Editing a minibinder against an Atheliaceae DUF6699 protein

The surface covered by the binder was a patchwork of strands, loops and short helices, with hydrophobic side chains and accessible backbone among charged residues. It belonged to a DUF6699 domain-containing protein from Atheliaceae, and the binder was a helical miniprotein of 66 residues. No binding measurements entered this account; every structure and outcome was a prediction.

Target sequence: MHLHDITVNDQIAFTSPTTSRIPSCPLIWDLRDPPSTAAQLVPSHTRTSTSISATPRPRTRLPSEPATSPPVSALHIKCGLFSANRWRMSAHNARGVTVSDVLCTIHATVHVPLTKAEWAAMSDKQHARVKRAYDARWQGAKHPERERAEGLRRVDALLGCTRFGGLIMSFEKDFECVLSLTRSSMG

Starting binder: MSEEDEEILQEVPHLVNAIENLVDRTGGGLDAEEAVRYVIEAKKKGASHDEIFEELNKREKEVDNR

Co-folded model of the target and the binder:
Amino acid sequence: MHLHDITVNDQIAFTSPTTSRIPSCPLIWDLRDPPSTAAQLVPSHTRTSTSISATPRPRTRLPSEPATSPPVSALHIKCGLFSANRWRMSAHNARGVTVSDVLCTIHATVHVPLTKAEWAAMSDKQHARVKRAYDARWQGAKHPERERAEGLRRVDALLGCTRFGGLIMSFEKDFECVLSLTRSSMG
Amino acid sequence: MSEEDEEILQEVPHLVNAIENLVDRTGGGLDAEEAVRYVIEAKKKGASHDEIFEELNKREKEVDNR
Repeated sequence: MHLHDITVNDQIAFTSPTTSRIPSCPLIWDLRDPPSTAAQLVPSHTRTSTSISATPRPRTRLPSEPATSPPVSALHIKCGLFSANRWRMSAHNARGVTVSDVLCTIHATVHVPLTKAEWAAMSDKQHARVKRAYDARWQGAKHPERERAEGLRRVDALLGCTRFGGLIMSFEKDFECVLSLTRSSMG
Repeated sequence: MSEEDEEILQEVPHLVNAIENLVDRTGGGLDAEEAVRYVIEAKKKGASHDEIFEELNKREKEVDNR
């Protein structure tokens, strides 16, 4: 198998027209929320000759679909928005890494408490921005006092750039991809 | 920007996306044109994603330390 034969599932792929700054990934997911909240972008219409409920429906088995074609047993994920040490992530599944495996791996990685070393590497301006992101997260949470008490998480260091933007295969190493993120509309 | 430069950028839209996010994260302090030019030149020299991200994060930190 050549490295270029692996493609990312079209519902979680990063695609951007050459003239557009906005990713066109169909999956709607904020990394601050559990993967179960991820939703598929619903097209505004469908061509149909027979249905009065003519809107396309989300693929109900998307979470169990392979993350790549062909399926792979390990998928390594990196993101340039994660600090200089880059929180490396690997999804593993002997039966083939699924979409759910990828989302769960990303979510688990960014919900680790922010370490003292990571905090110390930030400037005073970055500290203020991270605290604002943390405040926005716990104040909007289902259980605000619990989230506040648990403290800063790595996801707060993304400074509101927490919308899943999709994956693109890296041709630099086998089974490696790059995660893109975009700004969340409501922090 | 040359046609070669635009072709390079078309191959790395995820790096352009990362630059846009870093510019936003610094409140506009990171210079987008300089970062894009860096990425273009780095790709011409065969730099890896790790090398490019490390340099972009370094530039972000330098801006924030002013």

The binder's second and fourth helices supplied most of the initial contacts. Each round edited the reference, meaning the best design so far, and was compared with it.

1. The first round made D24S in the second helix, where Asp24 only grazed the target's Arg183. Predicted affinity decreased, and the edit was dropped. Serine also grazed Arg183, while the binder's Arg25 lost its packing on the target's Leu81. Removing a negative charge near an arginine may have cost some attraction.

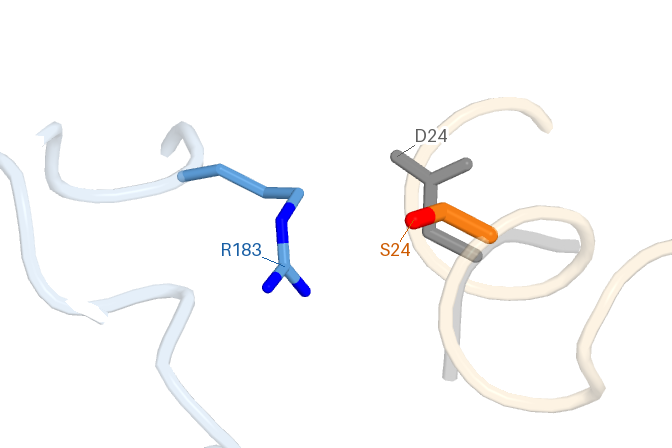
D24S beside the target's Arg183, with the old side chain gray, the new one orange and target residues blue, as in all close-ups. Here and below, any dashes link polar atoms that lie close in one sampled model; only those that persist from model to model count as bonds in the text.

2. Next came A18G and D50E. Ala18, in the second helix, lightly touched the target's Leu81; Asp50, in the fourth, formed a salt bridge with its Lys78. Computed binding went down sharply, and neither edit was kept. Glu50 reached both Lys78 and Lys173, but the binder's His49 lost a hydrogen bond to the target's Glu172. Glycine may have destabilized the helix, though the pairing left the cause uncertain.

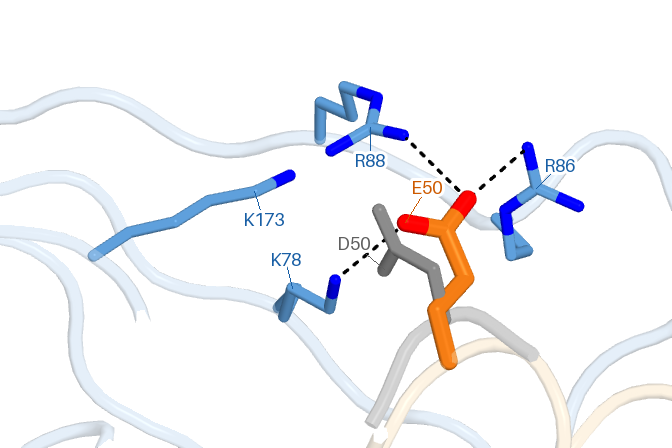
D50E with the target's Lys78, Arg86, Arg88 and Lys173.

3. R25M replaced a second-helix arginine that lay against the target's Leu81 and Leu159 and hydrogen-bonded to the Leu81 backbone. The modelled interaction got stronger, making this the reference. Methionine gave up the hydrogen bond but packed against Leu158 as well as both original leucines. A flexible, uncharged side chain probably suited this greasy patch better.

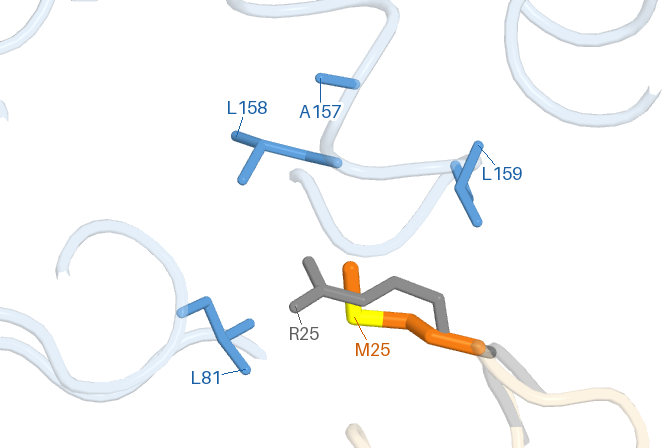
R25M with the target's Leu81, Ala157, Leu158 and Leu159.

4. G27L and N57S were tried together. Gly27, in a loop, brushed the target's Arg129, while Asn57, in the fourth helix, hydrogen-bonded to the target's Gly80 backbone and rested against Ser83 and Ala84. There was a large decrease in predicted affinity, so the reference stood. Leu27 packed against Arg129, but Ser57 retained only a faint contact with Ser83. Serine was plausibly too short for the backbone bond, although leucine could also have contributed.

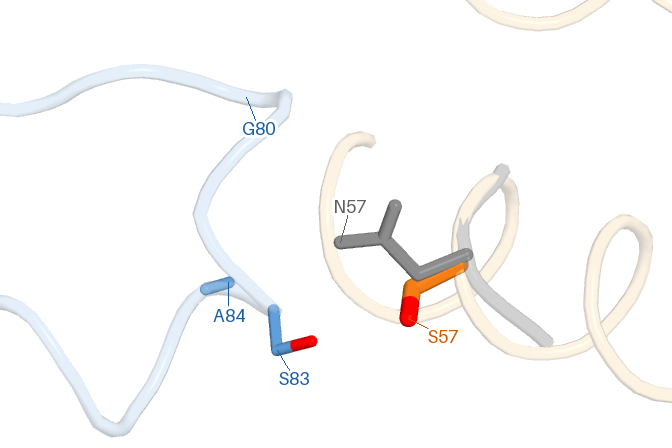
N57S with the target's Gly80, Ser83 and Ala84.

5. This round combined L22M with D64P. Leu22, in the second helix, leaned on the target's Leu81, and Asp64, late in the fourth, paired with its Arg129. The modelled interaction got much weaker, and both edits were discarded. The binder could not be placed reliably. Proline removed a charge and may have disturbed the helix, but its effect was inseparable from methionine's.

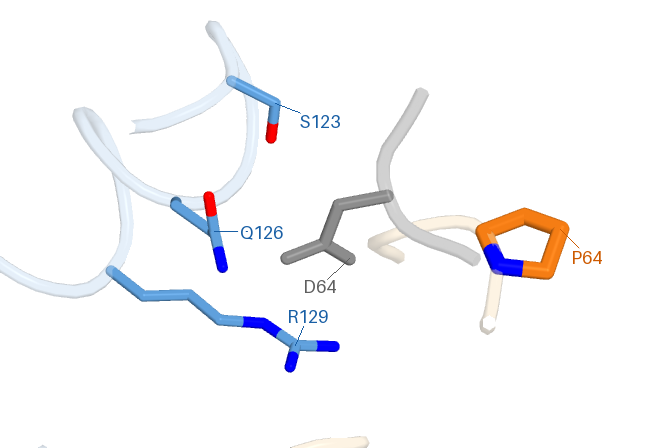
D64P with the target's Ser123, Gln126 and Arg129.

6. R66Y changed the binder's last residue, which had only a glancing contact with the target's Lys125. Computed binding went down, and arginine stayed. Tyrosine found no lasting partner; the contacts offered little explanation for the loss.

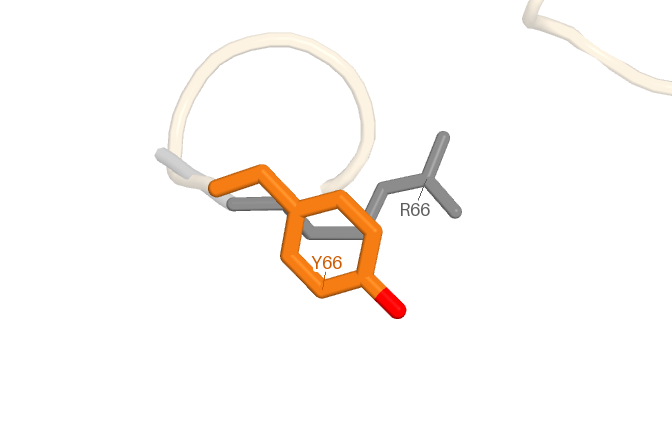
R66Y, with no target residue near enough to be drawn.

7. F53L came with R66K. Phe53, in the fourth helix, sat against the target's Lys78, Cys79, Gly80 and Val178, whereas Arg66 just reached Lys125. Predicted affinity decreased steeply, and the pair was set aside. No dependable binding arrangement emerged. Losing the broad aromatic ring seemed the likelier cause, though neither edit was tested alone.

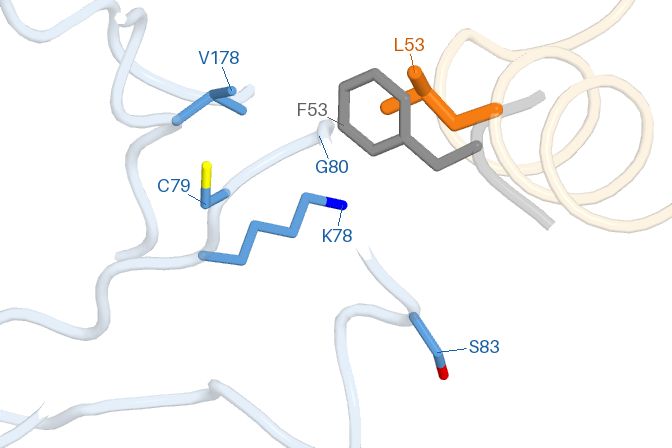
F53L with the target's Lys78, Cys79, Gly80, Ser83 and Val178.

8. N21E altered a second-helix asparagine that packed against the target's Leu81 and Cys161 and hydrogen-bonded to the Leu181 backbone. Computed binding went down a long way, so Asn21 remained. Glutamate kept that packing, added Thr182 and bonded to the Arg183 backbone instead, while the binder's Met25 lost contact with Leu81 and Leu158. A charge was probably costly in this partly hydrophobic site.

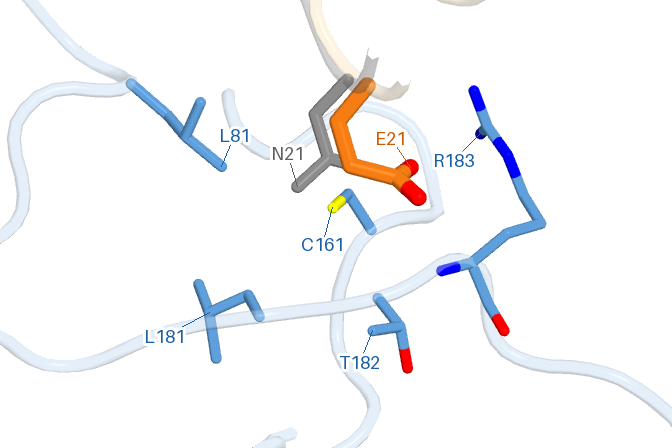
N21E with the target's Leu81, Cys161, Leu181, Thr182 and Arg183.

9. H49D and D50R changed neighbours in the fourth helix. His49 packed against the target's Ser170, Glu172 and Val178 and hydrogen-bonded to Glu172; Asp50 now bridged to both Lys78 and Lys173. The modelled interaction became far weaker, and the reference held. Asp49 kept a backbone hydrogen bond but brought negative charge close to Glu172, and Arg50 lost both salt bridges. Each edit appeared to oppose the local charge.

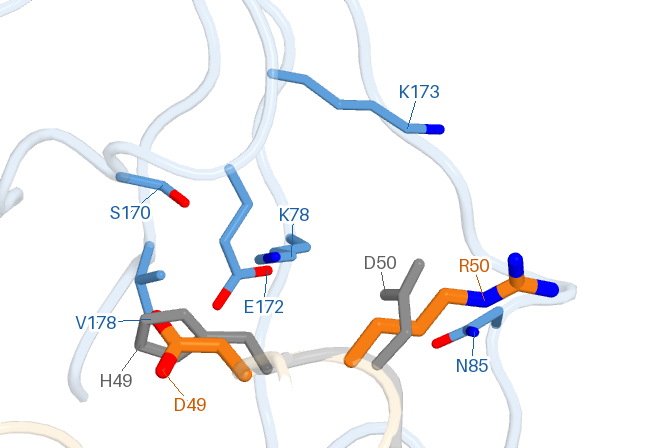
H49D and D50R with the target's Lys78, Asn85, Ser170, Glu172, Lys173 and Val178.

10. H14P and H49S replaced two histidines. His14, in the second helix, contacted the target's Phe14, Ile168 and Val178, while His49 lay against Ser170, Glu172 and Val178. Predicted affinity decreased greatly, and both histidines were retained. The resulting complex was too uncertain to read contacts from. Removing two rings, and putting proline in a helix, could each have hurt.

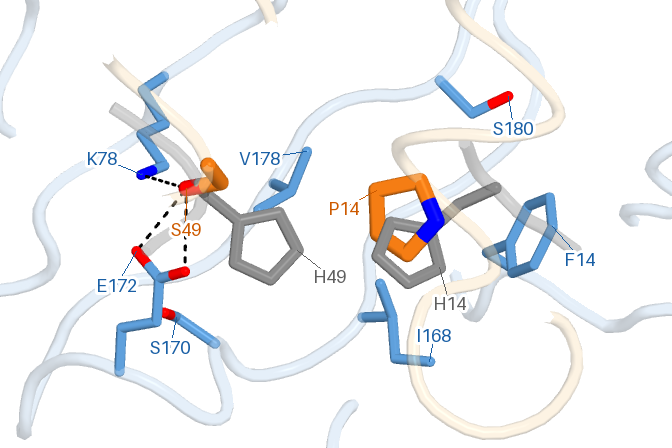
H49S and H14P with the target's Phe14, Lys78, Ile168, Ser170, Glu172, Val178 and Ser180.

11. E11R was paired with A18H. Glu11, in the first helix, had no consistent target contact, and Ala18 skimmed the target's Leu81. Computed binding went up, and both edits entered the reference. Arg11 likewise lacked a partner, but His18 packed against Gly80 and Leu81, while the binder's Leu22 lost its packing there. The larger ring may have filled spare room, although an electrostatic contribution from Arg11 remained possible.

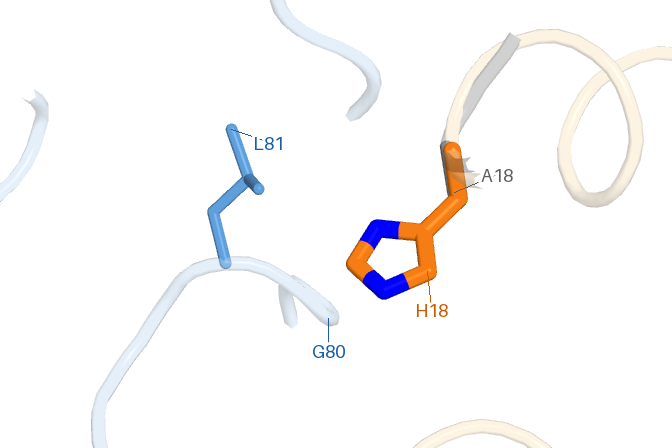
A18H with the target's Gly80 and Leu81.

12. G27E and E60K followed. The loop residue Gly27 now had no stable contact, and Glu60, in the fourth helix, grazed the target's Gln126. Predicted affinity increased, and the pair was carried forward. Glu27 formed salt bridges with the target's Arg129 and Arg132, whereas Lys60 stayed marginal. Charge pairing was the likely benefit, though this round did not isolate it.

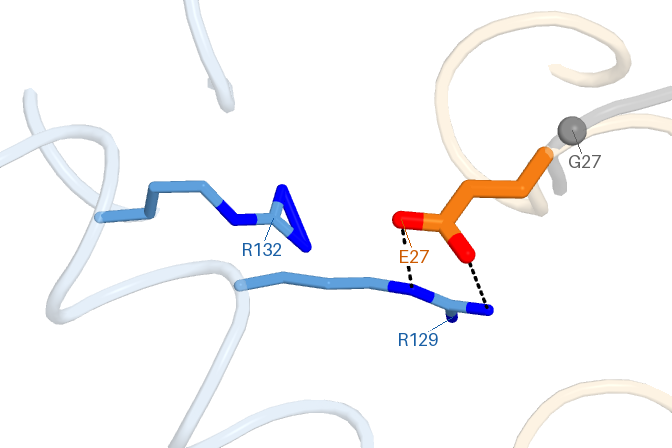
G27E with the target's Arg129 and Arg132.

13. M25V and T26S edited the end of the second helix. Met25 spanned the target's Leu81, Leu158 and Leu159, and Thr26 lightly met Arg129. The modelled interaction got weaker, leaving the reference unchanged. Ser26 gained a hydrogen bond to Arg129 through its own backbone, but Val25 reached only Leu159. Short, branched valine probably covered too little of the patch, though serine's share was unknown.

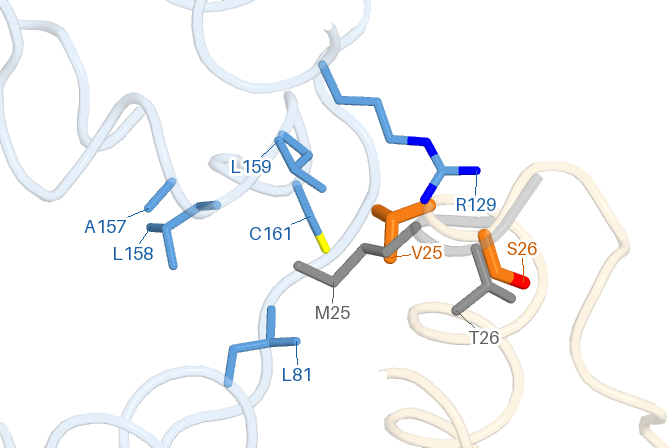
M25V and T26S with the target's Leu81, Arg129, Ala157, Leu158, Leu159 and Cys161.

14. N21Q lengthened the asparagine that touched the target's Leu81 and Cys161 and bonded to its Leu181 backbone. Computed binding was essentially unchanged, and the reference kept Asn21. Glutamine packed against Cys161 and Thr182 and, like glutamate earlier, bonded to the Arg183 backbone. This suggested that glutamate's charge, more than its length, had been the problem.

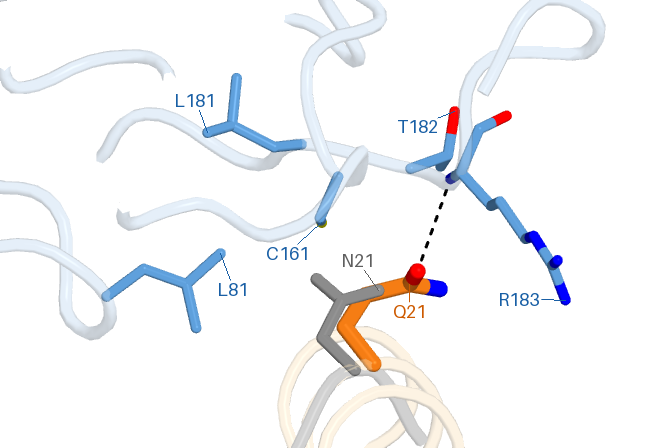
N21Q with the target's Leu81, Cys161, Leu181, Thr182 and Arg183.

15. N21F and L22W introduced two aromatics. Asn21 had its contacts with the target's Leu81, Cys161 and Leu181, while Leu22 by now scarcely reached Leu81. A large decrease in predicted affinity followed, and neither edit was adopted. Phe21 packed against Leu81, Leu159 and Cys161 without a hydrogen bond, and Trp22 made no persistent contact. The binder shifted, its His14 leaving the target's Phe14 and Ile168, perhaps because of the added bulk.

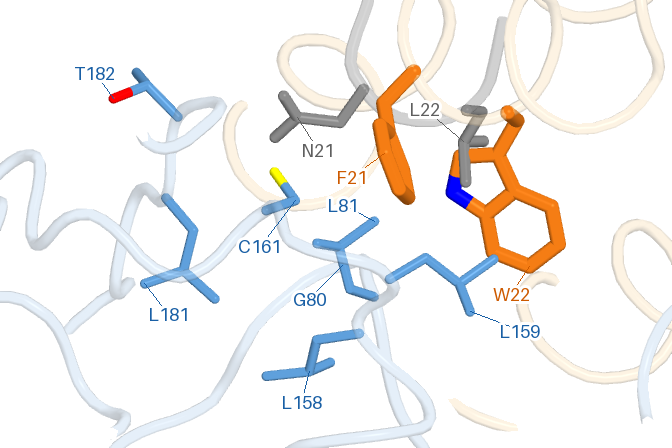
N21F and L22W with the target's Gly80, Leu81, Leu158, Leu159, Cys161, Leu181 and Thr182.

The best design came from round 12 and carried E11R, A18H, R25M, G27E and E60K. Its modelled interaction was much stronger than the starting design's, and its interface was confidently predicted.

Final binder: MSEEDEEILQRVPHLVNHIENLVDMTEGGLDAEEAVRYVIEAKKKGASHDEIFEELNKRKKEVDNR

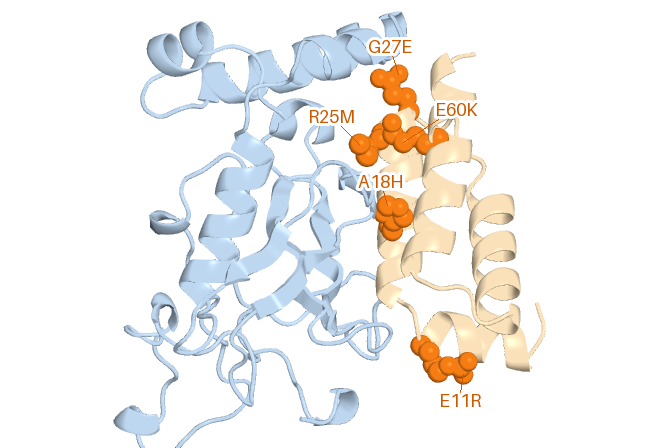
The final complex, with the target pale blue, the binder pale orange and side chains differing from the start as orange spheres.

For this target, the predictions favored a long, uncharged hydrophobic side chain at binder position 25, across the target's Leu81, Leu158 and Leu159, and a neutral amide at 21, bonding to target backbone. Evidence from paired edits also supported the binder's His14 against the target's Phe14 and Ile168, His18, Phe53 and Asn57 around its Gly80, and His49 beside its Glu172. Acidic binder residues suited the basic sites: position 24 by Arg183, 27 by Arg129 and Arg132, 50 by Lys78 and Lys173, and 64 by Arg129. The predictions argued against negative charge at 21 and, less directly, against like charges facing each other, proline or glycine within helices, smaller side chains at 25, 49, 53 or 57, and paired aromatics at 21 and 22.